Researcher: How does a binder grip a site made of loops and helix edges, where greasy side chains lie among polar groups that need hydrogen-bond partners? The target is a bacterial oxidoreductase of the short-chain dehydrogenase/reductase family, and the binder is a nanobody, numbered sequentially along its chain.

Target: MTSTCLITGASSGIGRQLALHYAAKGWTVYAVARSADKLNELAGNSGIIALPLDLTDNAALSSAAQQLVHEGVVLDLVLLNAGTCEYVDAKALDLAAFERTFAINFHAVVAATKYLLPLLKASLTPQLAIVSSMAHFFPFTRAEAYGASKAAVSYFADSLRIDLADTGVSVHLIEPGFVDTPLTQKNDFSMPFLVSVDTACNRIYQGLLSGNSRIRFPRRLGYMLKLLSLLPYNLRNKLAQGMKQ

Starting nanobody: QVQLQESGGGLVQPGGSLRLSCAASGFISRLAVMSWVRQAPGEGREWVSGIRFLDDRTDYADSVKGRFTIARDNVKNTLYLLMDSLKSDDTAVYYCAKLARGYHVHYIGGYESWGQGTQVTVSS

A model of the two together, with the target as the first chain:
Amino acid sequence: MTSTCLITGASSGIGRQLALHYAAKGWTVYAVARSADKLNELAGNSGIIALPLDLTDNAALSSAAQQLVHEGVVLDLVLLNAGTCEYVDAKALDLAAFERTFAINFHAVVAATKYLLPLLKASLTPQLAIVSSMAHFFPFTRAEAYGASKAAVSYFADSLRIDLADTGVSVHLIEPGFVDTPLTQKNDFSMPFLVSVDTACNRIYQGLLSGNSRIRFPRRLGYMLKLLSLLPYNLRNKLAQGMKQ
Amino acid sequence: QVQLQESGGGLVQPGGSLRLSCAASGFISRLAVMSWVRQAPGEGREWVSGIRFLDDRTDYADSVKGRFTIARDNVKNTLYLLMDSLKSDDTAVYYCAKLARGYHVHYIGGYESWGQGTQVTVSS
Repeated sequence: MTSTCLITGASSGIGRQLALHYAAKGWTVYAVARSADKLNELAGNSGIIALPLDLTDNAALSSAAQQLVHEGVVLDLVLLNAGTCEYVDAKALDLAAFERTFAINFHAVVAATKYLLPLLKASLTPQLAIVSSMAHFFPFTRAEAYGASKAAVSYFADSLRIDLADTGVSVHLIEPGFVDTPLTQKNDFSMPFLVSVDTACNRIYQGLLSGNSRIRFPRRLGYMLKLLSLLPYNLRNKLAQGMKQ
Repeated sequence: QVQLQESGGGLVQPGGSLRLSCAASGFISRLAVMSWVRQAPGEGREWVSGIRFLDDRTDYADSVKGRFTIARDNVKNTLYLLMDSLKSDDTAVYYCAKLARGYHVHYIGGYESWGQGTQVTVSS
């Protein structure tokens, strides 16, 4: 069975495990990340093709997409997982951190969508999956840049799903909680319901396989945060303040 | 609910040709994807070919590419599989199936409507 996907942020964390998982399922995987060395290690696995690329470089992204079109590549799944998190000190706002965060978490996602959509439209059942976060709907401390960027990309994904409904392209929003990755291992606060990379990978894979437009995990944390977001605004804010260190 | 009925199977010599038909009754969305899926004796179901109703885009399993052609007749509400250069490995029950919305075309578990199947036997 021959299916092809492209995964961004594939050199570490959830993206790396997803690349391995899809390859083990017989998919051809275009693994995208900046680090050629880490991608070459990954490409030692059968079915994984390294595509070192800076997603914030629109010209490089456009050129890579055009080369795939020239090679006759059809993408059945584009999984936009690349992201970054810089924690913000509200008493000393760093505007550059906001710009760096949005460049990767939002603008690069929009650009990748633009240039990769033609490759998706050639598939019989094309899927575009965008990794957001539960932080997009619940305010976490120091997450002003991260949470805002994930709220922006979540809105983009939801609006895009509406506008692409008549094209046959399915748009999927992935909303992880806390996943045990190098990104979250630097956190100095409590991470309730921490999920292994393996569990996160399986939840994403199964959710996409089942055609779910929203893939939110772990379910217990997702229900808890969603219920908290329905509380009266001042009460929700007090509870969120209690989660500070 | 769509009802599907296959026909056109039979016994054929290697190198021969067959045309399978799948008559559909009921409503089929313009965004529908329909496929031919086969099952050899003692084996699981194998996706063979699919067609998207939106733009008649087609795809084929590597094992049949260049030999099989999927097509449809919108007026008759019928899906076809034209099979050329048949091999003994093509011996199977062939099913017509309609994919549920949002599922990947190669995921067999995502097919919501199935016909009863038609036997194709390639024997020297």

Modeller: It has to cover the nonpolar patches while satisfying any polar groups it buries. Every structure and outcome here is computed rather than measured.

Researcher: Take p.Arg57Leu/p.Tyr103Leu. The binder's Arg57, in CDR2, rests on target Ala122 and Leu124, and its Tyr103, in CDR3, on target Leu209 and Ser210. Should this variant count as a downgrade from our starting reference?

Modeller: Yes, a large predicted downgrade, so the reference stays. No reliable bound arrangement emerges, and the swaps' effects cannot be separated.

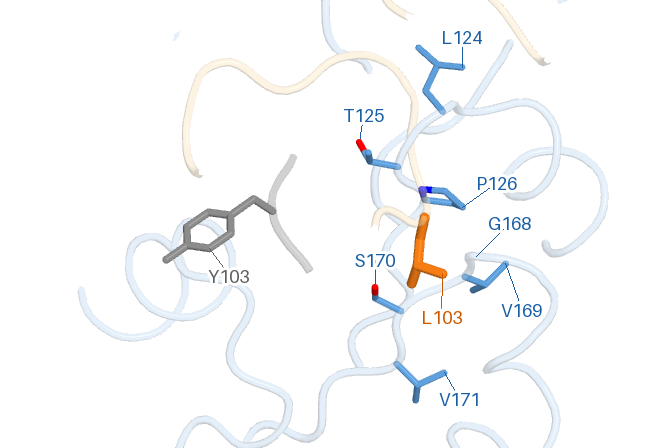
The p.Tyr103Leu swap is laid onto the earlier pose, with the old side chain gray, the new one orange, and target residues including Leu124, Thr125 and Ser170 blue. In every panel, a dashed line is a polar contact in that particular model; the description keeps to bonds found in a majority of the models.

Researcher: In CDR3, Gly102 grazes target Gln127, Ser170, Leu208 and Gly211, while Tyr107 lies against target Leu209. Does p.Gly102Val/p.Tyr107Val help or hurt?

Modeller: It hurts predicted binding and is dropped. Val102 meets target Gly211 and Val107 keeps Leu209, but binder Val105 loses its packing and backbone hydrogen bond with target Thr125. The pair may distort the loop.

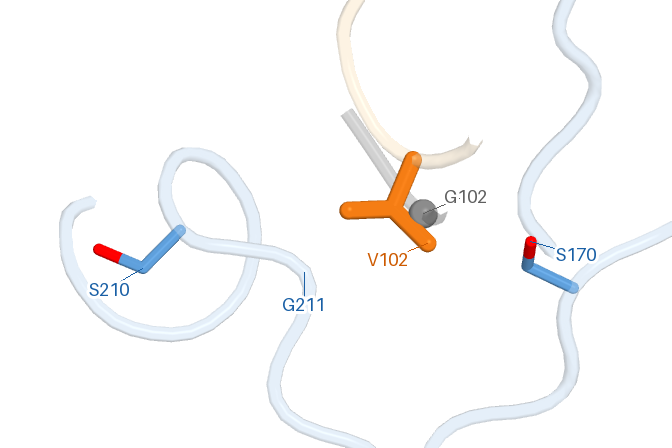
The p.Gly102Val swap appears with target Ser170, Ser210 and Gly211.

Researcher: CDR3's His104 sits against target Trp27. Would a colleague be justified in expecting poorer binding from p.His104Asn?

Modeller: No, predicted binding is comparable, and the reference stands. Asn104 keeps that contact and hydrogen-bonds to target Ser3, so the ring seems dispensable.

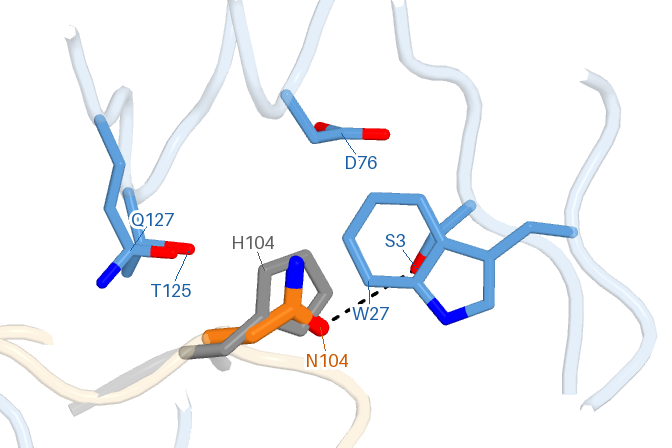
The p.His104Asn swap appears with target Ser3, Trp27 and Asp76.

Researcher: How does binding shift, if at all, with p.Val33Leu/p.Arg57Gln? CDR1's Val33 touches target Thr125, and binder Arg57 covers target Ala122 and Leu124.

Modeller: The prediction shifts sharply downward, and neither swap is kept. Without a dependable pose, contacts cannot explain why.

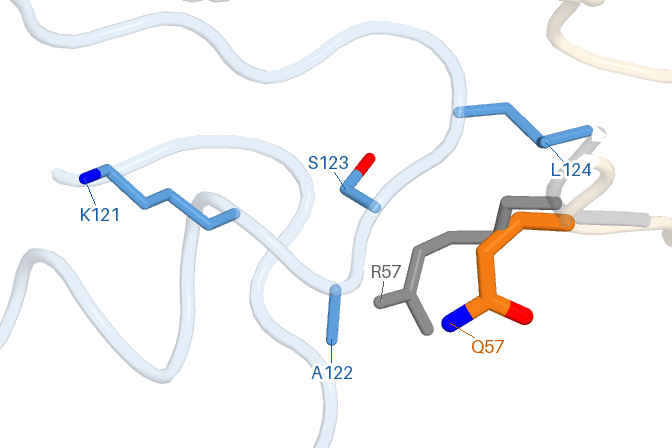
The p.Arg57Gln swap is shown beside target Lys121 through Leu124.

Researcher: In CDR3, Leu99 brushes target Thr125, while His106 leans on target Met1 and hydrogen-bonds to Ser3. Would p.Leu99Tyr/p.His106Asn make the complex more or less stable?

Modeller: Less stable in the model, so it is set aside. Tyr99 settles against Thr125, and binder Gly102 gains a backbone hydrogen bond to target Gln127. However, Asn106 scarcely reaches Met1 or Ser3, and binder Arg52 loses its packing against target Leu124. Those losses plausibly outweigh the gains.

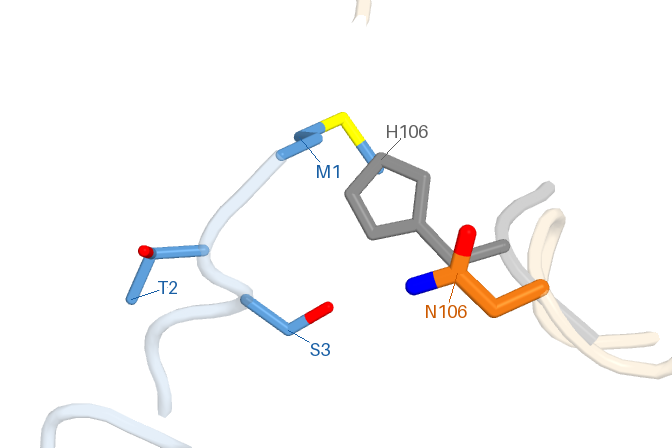
The p.His106Asn swap appears with target Met1, Thr2 and Ser3.

Researcher: Does p.Val33Asp, replacing the CDR1 valine against target Thr125, weaken or strengthen binding?

Modeller: It greatly weakens predicted binding, so valine stays. No trustworthy pose results. A likely reason is the cost of stripping water from a carboxylate in a spot suited to nonpolar packing.

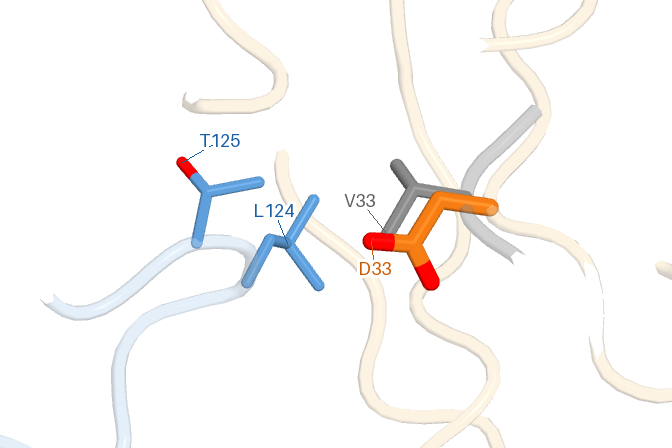
The p.Val33Asp swap is laid onto the earlier pose beside target Leu124 and Thr125.

Researcher: In CDR3, Leu99 only skims target Thr125, and Arg101 hydrogen-bonds to the backbone of target Ala165. Should p.Leu99Ile/p.Arg101Lys count as a downgrade?

Modeller: No, it is a predicted upgrade and becomes the reference. Ile99 still only skims Thr125, and Lys101 has no lasting contact. Elsewhere, binder Val33 gains packing against target Leu124, and binder Gly102 a backbone hydrogen bond to target Gln127. The benefit may be indirect, through how CDR3 settles.

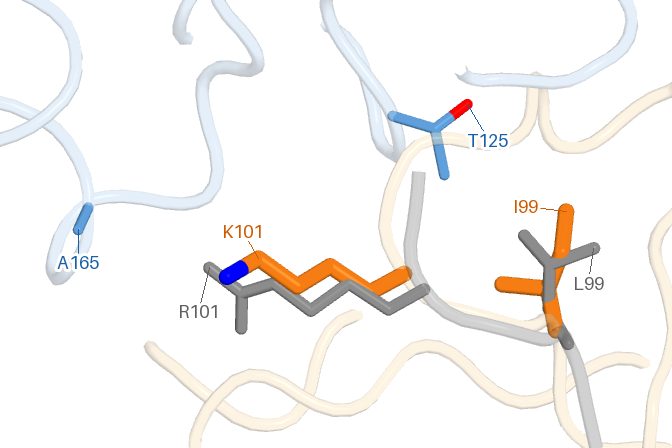
The p.Leu99Ile/p.Arg101Lys swaps appear with target Thr125 and Ala165.

Researcher: Does p.Arg57Leu alone help or hurt? That binder arginine still lies across target Ala122 and Leu124.

Modeller: It hurts badly in the prediction, leaving no reliable pose, so arginine stays. Hydrophobicity alone apparently cannot replace its reach or charged tip.

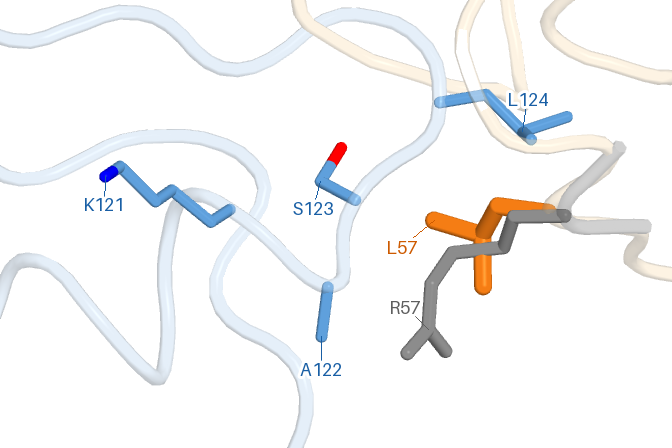
The p.Arg57Leu swap is laid onto the earlier pose beside target Lys121 through Leu124.

Researcher: In CDR1, Ser29 has no regular partner, and Leu31 rests on target Asp166. Would a colleague be justified in expecting poorer binding from p.Ser29Asp/p.Leu31Gly?

Modeller: Yes, predicted binding is far poorer, and the pair is discarded. Neither new residue holds a contact, and binder Val33 loses target Leu124. Lost leucine packing, a floppier loop or the added negative charge could each contribute.

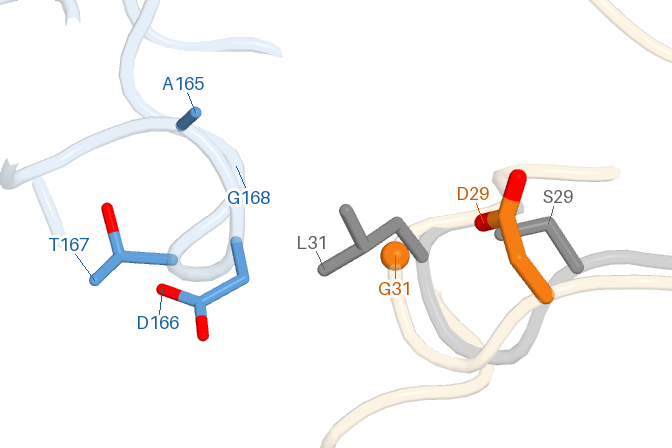
The p.Ser29Asp/p.Leu31Gly swaps appear with target Ala165 through Gly168.

Researcher: CDR2's Arg52 hydrogen-bonds to the target backbone at Lys121 and Ser123. Binder His104 now bonds to target Ser3 and touches Trp27 and Asp76. How does binding shift with p.Arg52Lys/p.His104Asn?

Modeller: Upward in the prediction, making this the reference. Lys52 keeps both backbone bonds and adds packing against target Leu124, while Asn104 makes only glancing contacts. Asparagine alone was neutral earlier, which hints at better fit from lysine, but no variant isolates that swap.

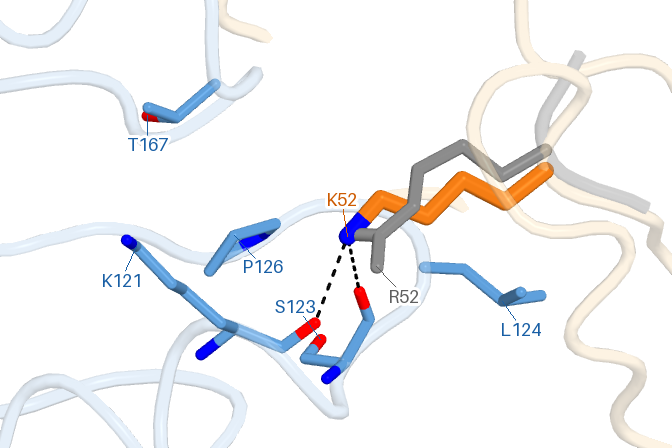
The p.Arg52Lys swap appears with target Lys121, Ser123 and Leu124.

Researcher: Binder Tyr103 contacts target Leu209 and Ser210, hydrogen-bonding to the latter's backbone. With p.Tyr103Arg, would the complex be more or less stable?

Modeller: More stable, as modelled, and the swap joins the reference. Arg103 keeps the bond and packing at Ser210 but gives up Leu209. The contacts alone do not explain the gain, though a charged donor may suit that backbone better.

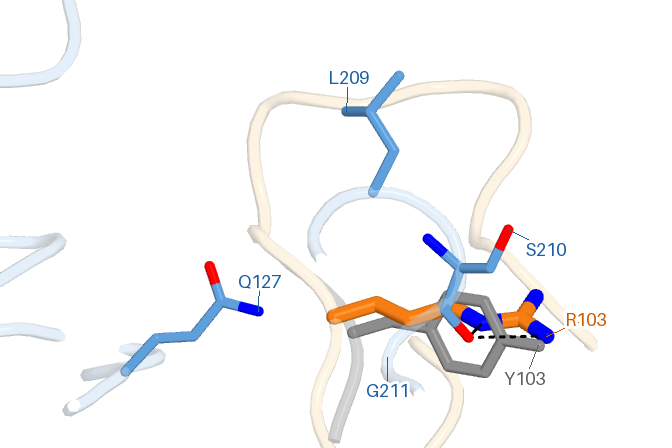
The p.Tyr103Arg swap appears with target Leu209, Ser210 and Gly211.

Researcher: Binder Arg57 now hydrogen-bonds to target Ala122's backbone, besides resting on Ala122 and Leu124, and binder Arg103 holds target Ser210. Does p.Arg57Val/p.Arg103Tyr weaken or strengthen binding?

Modeller: It weakens computed binding, so both arginines stay. Val57 hardly reaches either partner, while Tyr103 retains Ser210 and adds target Gly211. Binder Asp62 gains a bond to target Met1's backbone, but binder Asn104 loses packing against target Trp27. Undoing the favorable swap at 103 probably contributes, leaving valine's share uncertain.

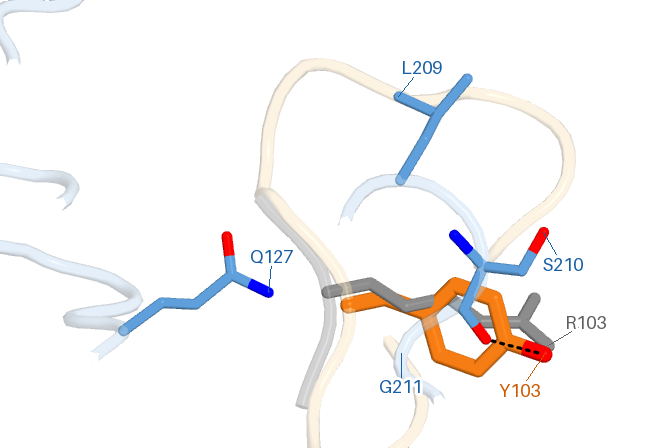
The p.Arg103Tyr swap appears with target Gln127, Ser210 and Gly211.

Researcher: Should p.Arg57Tyr count as a downgrade? It replaces the same arginine on target Ala122 and Leu124.

Modeller: Yes, a predicted downgrade, and the reference holds. Tyr57 reproduces the packing and backbone bond, and framework Trp47 gains target Leu124, but binder His106 loses its bond to target Ser3. Arginine's charge or flexibility may matter beyond its immediate contacts.

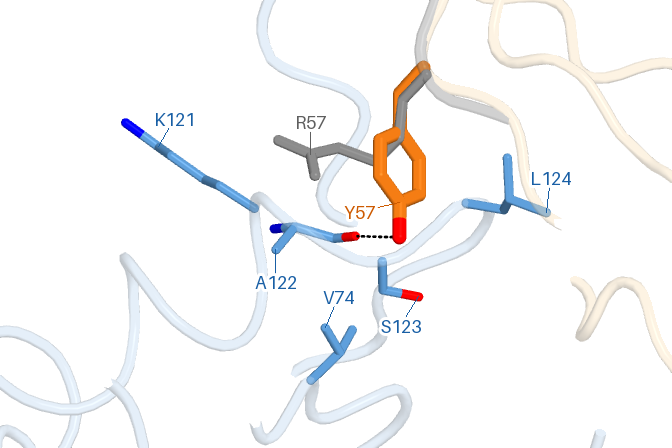
The p.Arg57Tyr swap appears with target Lys121, Ala122 and Leu124.

Researcher: In CDR3, Arg103 bonds to and touches target Ser210, while Val105 covers target Leu124 and Thr125, with a backbone hydrogen bond to the latter. Does p.Arg103Ile/p.Val105His help or hurt?

Modeller: It hurts modelled binding and is not kept. Ile103, whose side chain cannot hydrogen-bond, merely brushes the target. His105 keeps the Thr125 contacts and adds another bond there, and binder Ile99 also settles on Thr125. But binder positions 105 and 57 both lose Leu124. The extra contacts apparently cannot compensate, and either swap could be responsible.

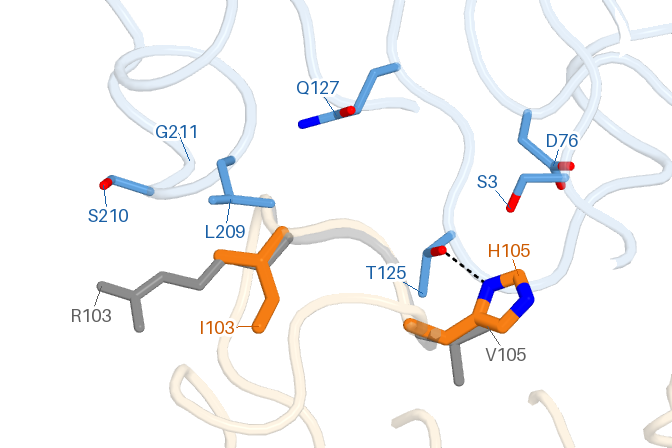
The p.Arg103Ile/p.Val105His swaps appear with target Thr125, Gln127 and Ser210.

Researcher: CDR2's Leu54 rests on target Thr167. Would a colleague be justified in expecting poorer binding from p.Leu54Phe?

Modeller: Yes, predicted binding is poorer, so leucine stays. Phe54 only grazes target Asp166 and Thr167, suggesting that the flat ring fits less snugly.

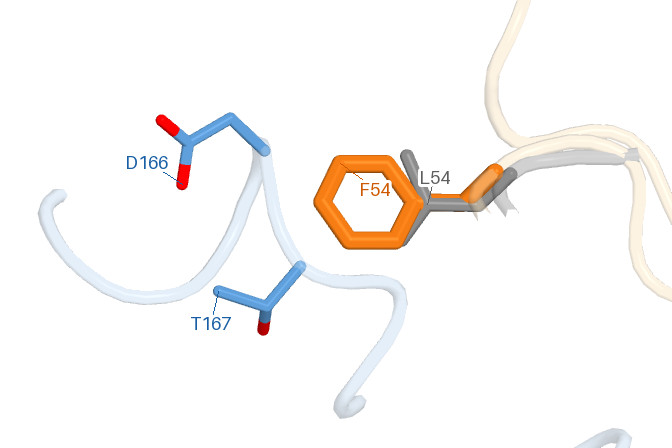
The p.Leu54Phe swap appears with target Asp166 and Thr167.

Researcher: Which design comes out best overall?

Modeller: The one carrying p.Arg52Lys/p.Leu99Ile/p.Arg101Lys/p.Tyr103Arg/p.His104Asn. It is predicted to be far better than the start, with a confidently modelled interface.

Final nanobody: QVQLQESGGGLVQPGGSLRLSCAASGFISRLAVMSWVRQAPGEGREWVSGIKFLDDRTDYADSVKGRFTIARDNVKNTLYLLMDSLKSDDTAVYYCAKIAKGRNVHYIGGYESWGQGTQVTVSS

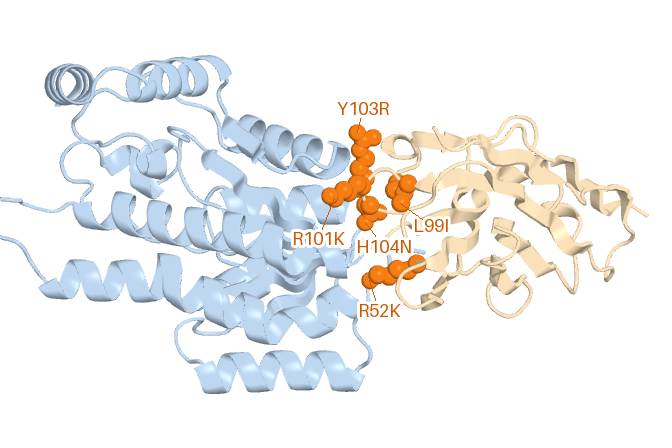
The whole final complex shows the target pale blue, the binder pale orange, and side chains that differ from the start as orange spheres.

Researcher: What does this target want from a binder?

Modeller: The predictions favor surrounding target Leu124 and Thr125 while hydrogen-bonding to nearby backbone. On the binder, that means compact valines at 33 and 105, long positive donors in Lys52 and Arg57, and Asp59 alongside. Leucines at 31 and 54 cover target Asp166 and Thr167.

In CDR3, they favor Gly102 bonding to target Gln127, Arg103 reaching target Ser210's backbone, His106 engaging target Met1 and Ser3, and Tyr107 against target Leu209. Position 104 accepts histidine or asparagine, and Ile99 with Lys101 seems to help indirectly. Support is firmest at 33, 54, 57 and 103, where single swaps change the outcome.

They argue against aspartate at 33, phenylalanine at 54 and replacing Arg57, and, less directly, against shrinking Leu31 or His106 or enlarging Gly102.